# Fitting a minibinder to a BolA-like protein

The surface this binder covers, on a BolA-like protein from the leotiomyceta fungi, combines a helical face with a neighboring loop and strand. Greasy methionines and leucines lie beside a polar glutamine and a positively charged arginine.

Target: MWKQETFYIQKSHENADHHKPDYLNDAESAIWDKLVTAFSPTELMVQDISGGCGSMYGIEIASEKFRGAGMLKQQRMVNAVLSGEMKSWHGVQLRTRTPE

Starting binder, 78 residues: GPETGEERMERVFDRLEEVLEKVIKEEVGPGAAQEIMDKALQFAQEQGLVYPLPKSDEELEERMKEADRKVRAFLRSQ

Backbone model:
């Protein structure tokens, strides 16, 4: 359920991997784990936005590893980590940012 | 061989960066801050010009023409 460009945002004073949502399906869970491993994000949201078909995903991620990089670089960094998964996707909606 | 999703995203982003740099240079001037590029990219994403990624060269070129026009208007309105 995509609410007008608003994502569910997991927020934590610790690494996001301590607050992994219970509702993630297998594919979402695999994407989540890869992003946590690569970026140690402070905020992370992963959602299949194709109604469970696995063809389109919404991702929002905040990581200190993005600091100093512009948004294009940040998105290219995420693309590199998810290149295998993206082979089978028809689309992605990706938002990256550096934590405040 | 067939283009991977990673290759498609990189190619689209290369083209988008070219367009945004051109428009920013023409409307704001050489040496514009990274903040201007980030704002232009964010605006393009809000306009549906980035995602979902274009699936054909024809769609890519149509989007780049639209991105040039819309981002140029956006920067002029600042």
């Amino acid at each position: 359920m995509w609410k007008q460009e608003t994502f569910y945002i997991q927020k934590s004073h610790e690494n996001a991997d301590h607050h992994k949502p219970d509702y993630l399906n297998d594919a979402e869970s695999a994407i989540w784990d890869k992003l946590v491993t690569a970026f140690s994000p402070t905020e992370l949201m992963v959602q299949d936005i194709s109604g469970g078909c696995g063809s389109m995903y919404g991702i929002e991620i905040a990581s200190e590893k993005f600091r100093g990089a512009g948004m294009l670089k940040q998105q290219r960094m995420v693309n590199a980590v998810l290149s295998g998964e993206m082979k089978s996707w028809h689309g992605v909606q990706l938002r990256t940012r550096t934590p405040e | 061989g067939p283009e991977t999703g990673e290759e498609r995203m990189e190619r689209v982003f290369d083209r988008l960066e070219e367009v945004l740099e051109k428009v920013i240079k023409e409307e704001v001037g050489p040496g514009a801050a990274q903040e201007i590029m980030d704002k232009a990219l964010q605006f393009a994403q809000e306009q549906g010009l980035v995602y979902p990624l274009p699936k054909s060269d024809e769609e890519l070129e149509e989007r780049m023409k639209e991105a040039d026009r819309k981002v140029r208007a956006f920067l002029r309105s600042q």

The structures and binding outcomes here are all predictions, with no experimental measurements behind them. Each mutant makes one swap in the binder and is compared with the template, the best design so far.

## Mutant 1

Q: Would swapping phenylalanine 13 to tyrosine, in the first helix, hurt binding?

A: No, the predicted effect is negligible. Phe13 rests against target Leu72, Gln75 and Arg76. Tyrosine trades packing on Gln75 for a hydrogen bond and loses a backbone hydrogen bond with Arg76, changes that may cancel. The template stays.

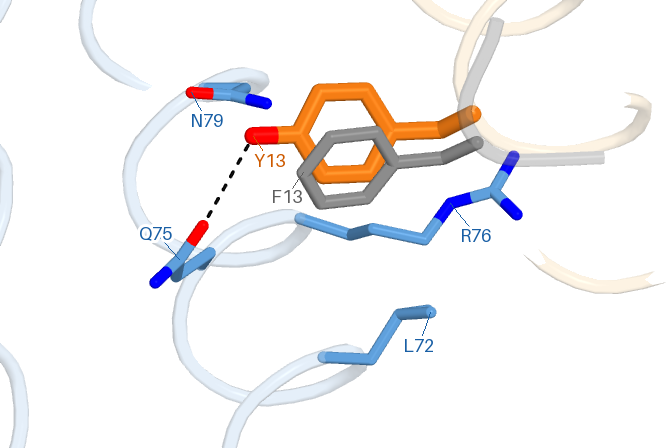
Phenylalanine 13 (old side chain, gray) to tyrosine (new, orange), with target Leu72, Gln75 and Arg76 in blue. Here and below, any dashes link polar atoms that lie close in one sampled model; the text goes by what most predictions agree on, which may be fewer bonds.

## Mutant 2

Q: Does aspartate 14 to glutamate improve predicted binding?

A: No, it is modelled to bind worse. From the first helix, Asp14 forms a salt bridge with target Arg76. Glutamate has the same charge but only grazes the arginine, suggesting that its extra carbon misplaces the carboxylate.

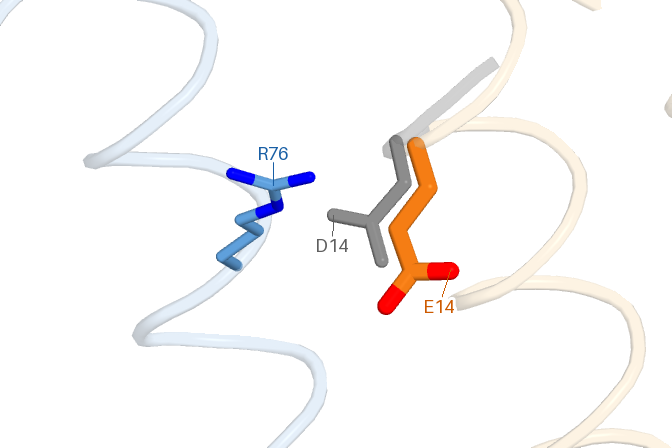
Aspartate 14 to glutamate, with target Arg76.

## Mutant 3

Q: Is the aspartate 14 to phenylalanine mutant a stronger binder than the template?

A: No, it is predicted to be far weaker. Phenylalanine cannot form the salt bridge to target Arg76. That is a plausible cause, though the mutant's placement is too uncertain to read new contacts.

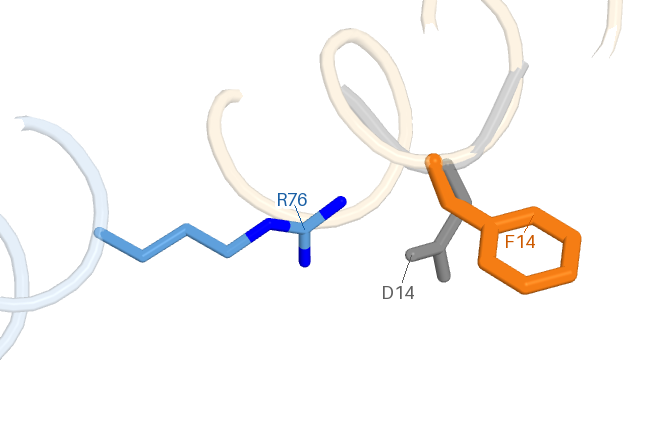
Aspartate 14 to phenylalanine, overlaid on the template's pose, with target Arg76.

## Mutant 4

Q: Does tyrosine 51 to serine cost affinity?

A: No, predicted affinity rises greatly, and this becomes the template. In the binder's loop, Tyr51 hydrogen-bonds to target Gln75 and leans on Val92 and Leu94. Serine instead sits against target Gly91 and bonds to the backbone of Val92.

Elsewhere, binder Gly5 and Arg8 gain hydrogen bonds to the target backbone at Lys87 and Trp89, respectively. Binder Glu6 trades its bond to target Ser83 for packing on Met86, while binder Met9 leaves target Asn79. The smaller side chain may let the binder settle closer along the strand and loop.

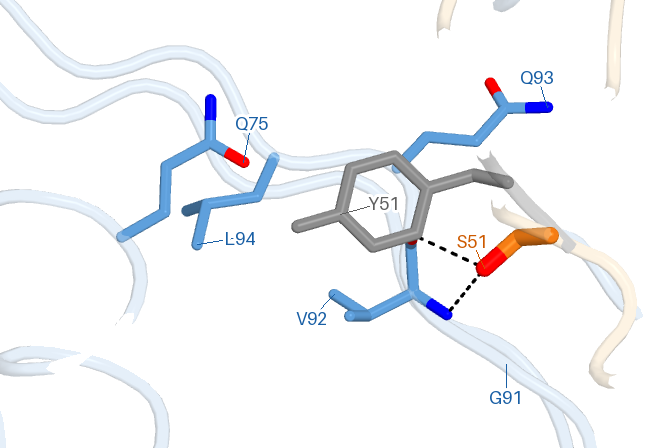
Tyrosine 51 to serine, with target Gln75, Gly91, Val92 and Leu94.

## Mutant 5

Q: Glycine 5 to glutamine: better, worse or a tie?

A: Far worse, by prediction. Gly5, at the start of the first helix, makes backbone-to-backbone hydrogen bonds with target Met86 and Lys87. Glutamine merely rests on Lys87, and binder Thr4, Glu6 and Arg8 lose contacts too. A side chain here probably obstructs the backbones' close approach.

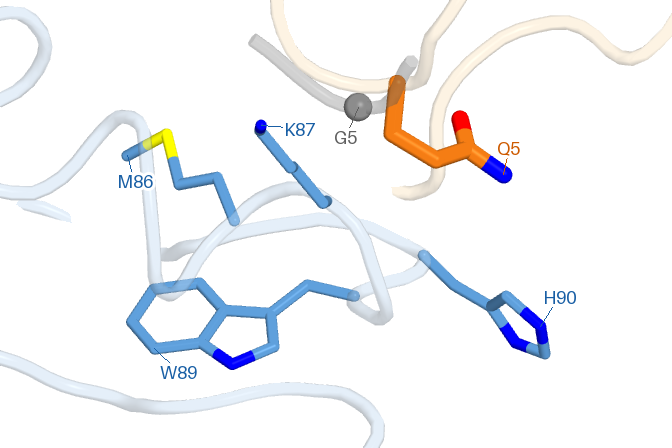
Glycine 5 to glutamine, with target Met86 and Lys87.

## Mutant 6

Q: Would leucine 53 to alanine loosen the binder's grip?

A: Yes, it is predicted to hurt badly. This loop residue keeps its backbone bond with target His90 but stops packing against His90 and Gly91, and binder Ser51 also slips off that glycine. Leucine's nonpolar bulk appears to hold the loop in place.

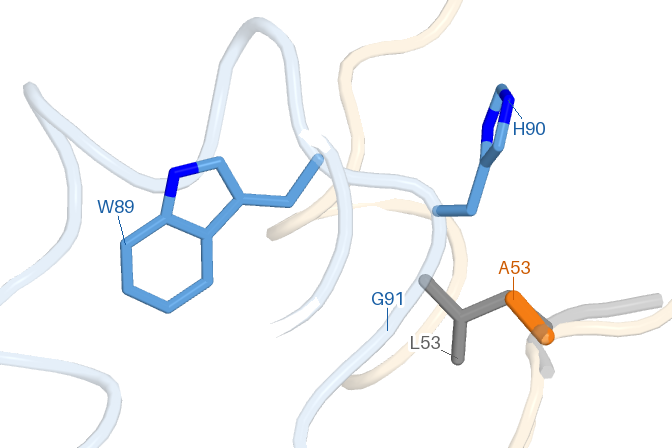
Leucine 53 to alanine, with target His90 and Gly91.

## Mutant 7

Q: Does glutamine 45 to aspartate make the binder bind better?

A: No, computed binding is much worse. From the second helix, Gln45 hydrogen-bonds to target Gln75 and the backbone of Leu94. The mutant has no reliable pose, but aspartate, shorter and lacking a side-chain hydrogen-bond donor, probably cannot replace both links.

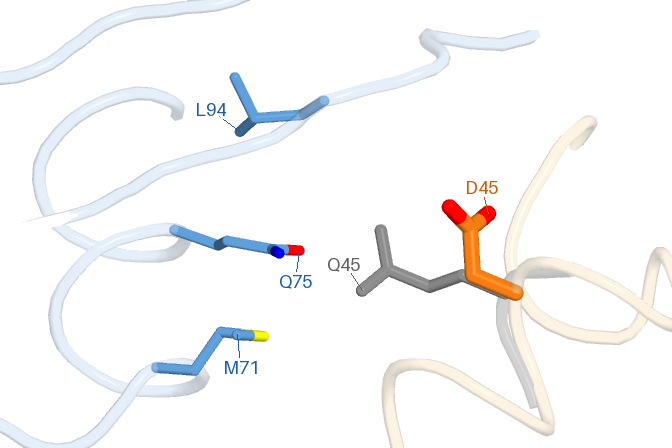
Glutamine 45 to aspartate, overlaid on the template's pose, with target Gln75 and Leu94.

## Mutant 8

Q: Does glycine 5 to leucine give a stronger binder?

A: No, a far weaker one is predicted. Leucine touches target Met86, Trp89, His90 and Gly91, and binder Met9 and Glu10 gain packing. However, glycine's backbone bonds disappear, along with hydrogen bonds from binder Arg8 and Gln45 and packing by Thr4. The added contact apparently cannot repay those losses.

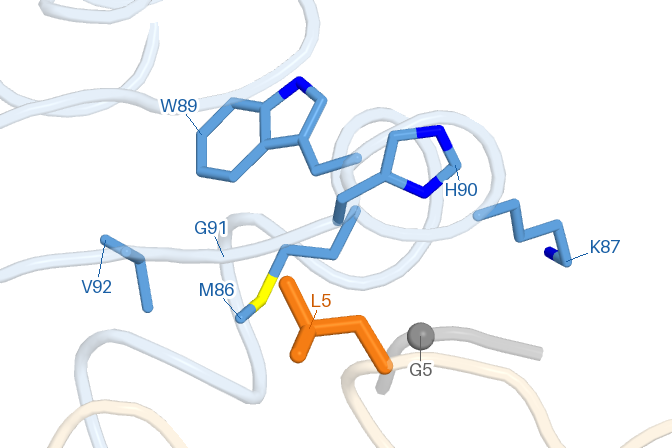
Glycine 5 to leucine, with target Met86, Trp89, His90 and Gly91.

## Mutant 9

Q: Does the glutamate 6 to arginine mutant lose affinity?

A: Yes, predicted affinity falls. Glu6, in the first helix, lies against target Ser83 and Met86, whereas arginine lies against Asn79, Ala80 and Ser83. Binder Thr4 and Gly5 lose their links to target Lys87, and binder Ser51 leaves target Gly91. A long, positive side chain may unseat this helix tip near the lysine.

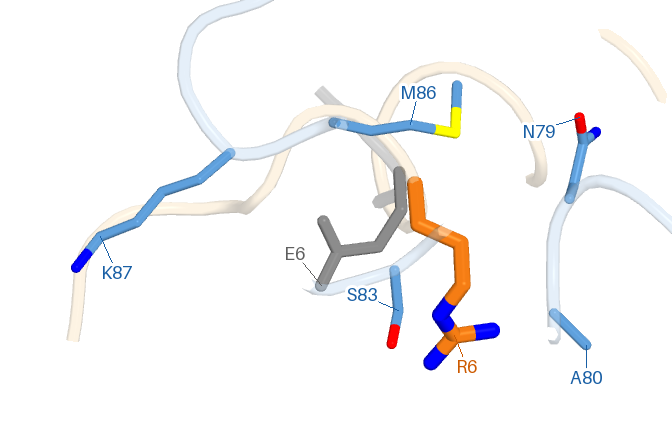
Glutamate 6 to arginine, with target Asn79, Ala80, Ser83 and Met86.

## Mutant 10

Q: Is threonine 4 to asparagine better, worse or a tie?

A: Better in the prediction, so it joins Ser51 in the template. Both residues touch target Lys87 from the loop before the first helix. Binder Glu6 now also reaches that lysine and binder Met9 meets target Gly91, although binder Arg8 loses its bond to target Trp89. Asparagine often caps helices and may subtly reposition this one.

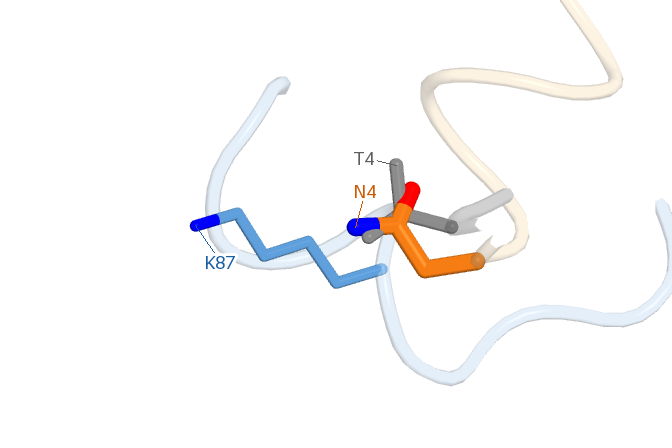
Threonine 4 to asparagine, with target Lys87.

## Mutant 11

Q: Would phenylalanine 13 to tryptophan hurt binding?

A: Yes, it is expected to. Tryptophan stays against target Leu72 and Gln75 but loses both the packing and the backbone bond with Arg76. Binder Gln42 picks up target Met71, yet the larger ring seems a poorer fit overall.

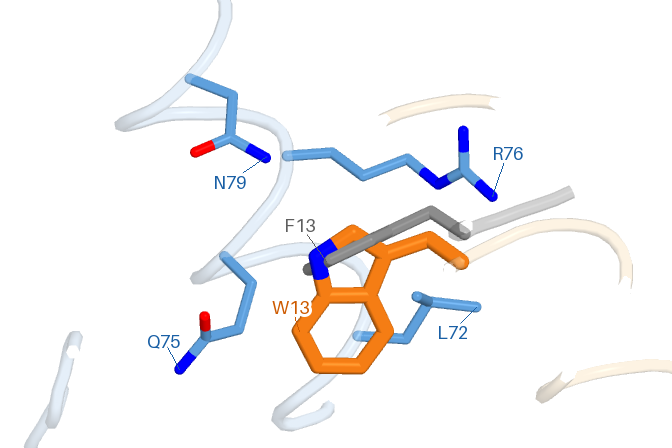
Phenylalanine 13 to tryptophan, with target Leu72, Gln75 and Arg76.

## Mutant 12

Q: Does glutamate 10 to aspartate improve binding?

A: No, predicted binding stays about the same, and Glu10 remains. In this template, either acid only brushes target Arg76 from the first helix, so there is probably little to lose by shortening it.

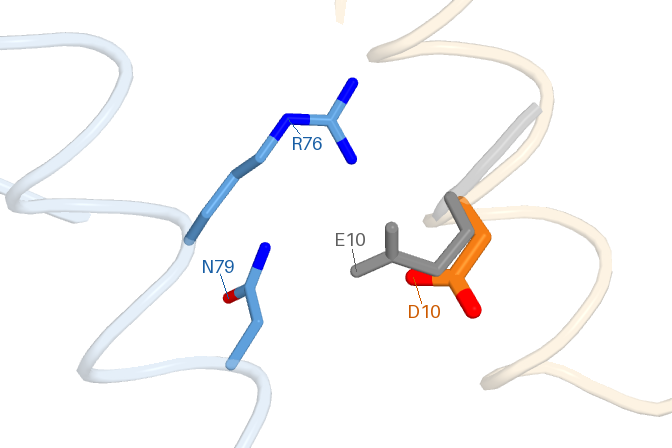
Glutamate 10 to aspartate, with target Arg76 and Asn79.

## Mutant 13

Q: Is the proline 52 to serine mutant stronger than the template?

A: No, it is modelled as much weaker. Pro52 presses on target Met56, which serine hardly reaches. Binder Ser51 gains contacts with target Val92 and Gln93, but binder Glu6 and Met9 lose packing. Proline's ring likely supplies both a nonpolar surface and stiffness for the loop.

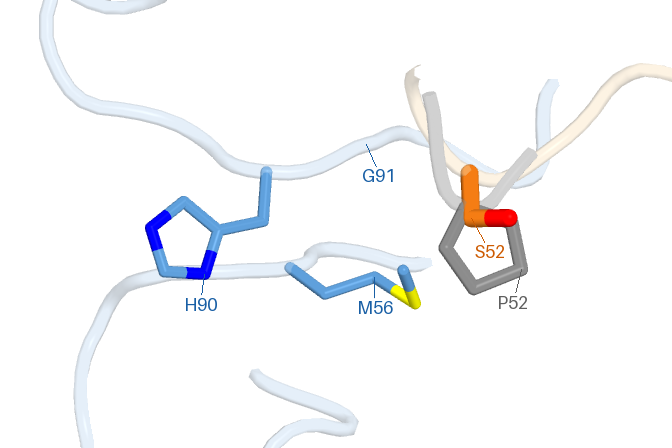
Proline 52 to serine, with target Met56, His90 and Gly91.

## Mutant 14

Q: On the current template, does phenylalanine 13 to tyrosine cost affinity?

A: No, it gains predicted affinity and is carried forward. Tyrosine keeps phenylalanine's packing on target Leu72, Gln75 and Arg76 and its backbone bond with Arg76, while adding a hydrogen bond to Gln75. The same swap ties in the starting design. With Asn4 and Ser51 present, the binder may sit so that the hydroxyl fits without sacrifice.

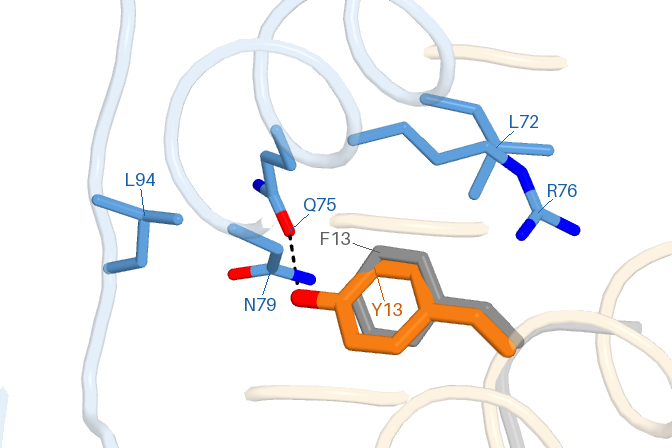
Phenylalanine 13 to tyrosine, with target Leu72, Gln75 and Arg76.

## Mutant 15

Q: Tyrosine 13 to lysine: better, worse or a tie?

A: Much worse, as computed. The ring that spans target Leu72, Gln75 and Arg76 is gone, and no trustworthy pose emerges. Repulsion between lysine and the target's arginine is one possible reason.

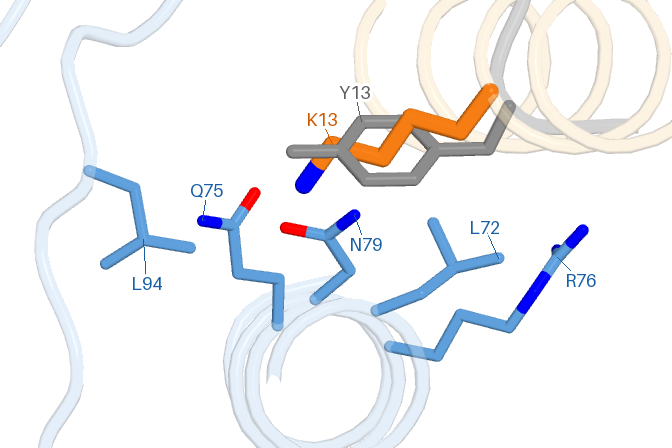
Tyrosine 13 to lysine, overlaid on the template's pose, with target Leu72, Gln75 and Arg76.

## Mutant 16

Q: Would glutamate 46 to threonine hurt binding?

A: No, the prediction shows no real effect. Neither residue keeps a consistent contact with the target from this spot on the second helix. The template retains Glu46.

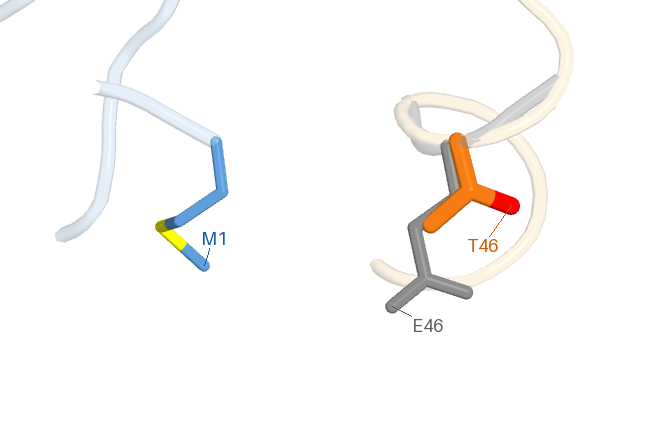
Glutamate 46 to threonine, with target Met1.

## Mutant 17

Q: Does serine 51 to glutamine tighten binding?

A: No, modelled binding is about level, so Ser51 stays. Glutamine preserves the contact with target Gly91 and the bond to Val92's backbone. It adds packing on Val92, while binder Met9 loses target Gly91. That hydrogen bond, which tyrosine lacks here, may matter more than small size alone.

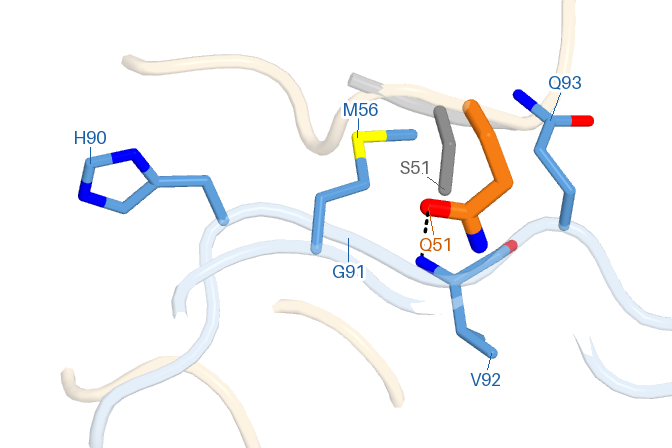
Serine 51 to glutamine, with target Gly91 and Val92.

## Mutant 18

Q: Is the glutamate 10 to glutamine mutant a stronger binder?

A: No, it is predicted to be equivalent and is not kept. Glutamate only skims target Arg76, and glutamine has no lasting contact, so this charge seems dispensable.

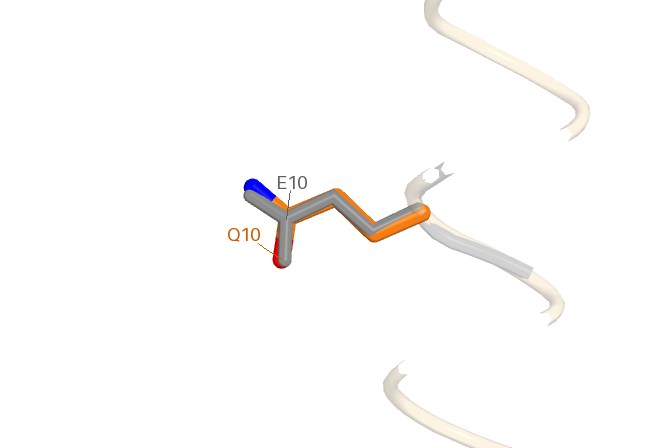
Glutamate 10 to glutamine, with no target residue near enough to draw.

## Mutant 19

Q: Does the tyrosine 13 to glutamine mutant lose affinity?

A: No, predicted affinity is roughly preserved, and the template stays. Glutamine still touches target Leu72 and hydrogen-bonds to Gln75. It gives up the Arg76 contacts and the packing on Gln75, and binder Met9 leaves target Gly91. A new hydrogen bond to target Asn79 may compensate, suggesting that a ring is not essential.

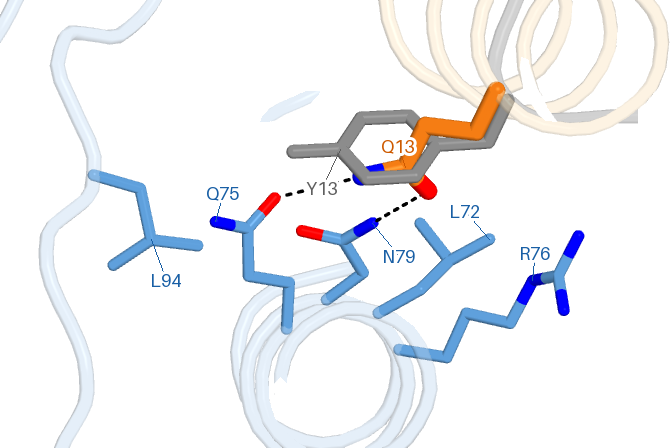
Tyrosine 13 to glutamine, with target Leu72, Gln75, Arg76 and Asn79.

## What this target wants

The best design is mutant 14, predicted to bind far better than the start. It combines threonine 4 to asparagine, phenylalanine 13 to tyrosine and tyrosine 51 to serine.

Final binder: GPENGEERMERVYDRLEEVLEKVIKEEVGPGAAQEIMDKALQFAQEQGLVSPLPKSDEELEERMKEADRKVRAFLRSQ

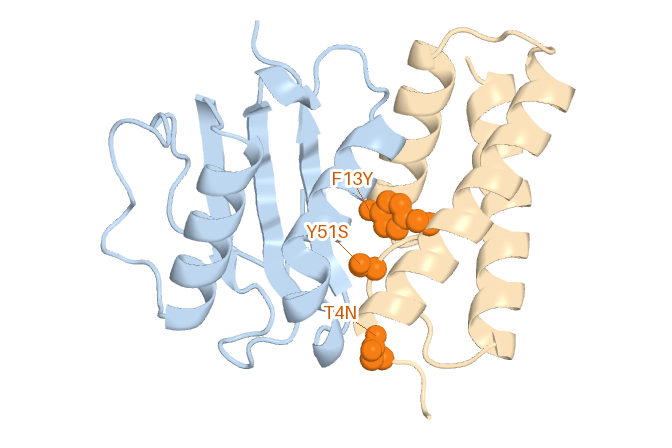
The final complex, with the target pale blue, the binder pale orange and the changed side chains as orange spheres.

The predictions favor a binder that hydrogen-bonds to the target's exposed backbone. That means glycine at binder position 5 beside target Lys87, serine or glutamine at 51 for target Val92, and glutamine at 45 for target Leu94. Asparagine is preferred to threonine at 4, while binder Pro52 and Leu53 supply nonpolar packing against target Met56, His90 and Gly91.

On the helical face, they favor aspartate at binder position 14 for target Arg76. At 13, they favor a neutral residue, tyrosine or glutamine, that touches target Leu72 and hydrogen-bonds to Gln75. Binder Met9, Glu17, Gln34, Asp38 and Leu41 also line the modelled interface but remain untested, and positions 10 and 46 tolerate the swaps tried.

The predictions argue against adding bulk at binder position 5, arginine at 6, tryptophan or lysine at 13, a longer or nonpolar residue at 14, aspartate at 45, tyrosine at 51, and trimming away the nonpolar contacts at 52 and 53.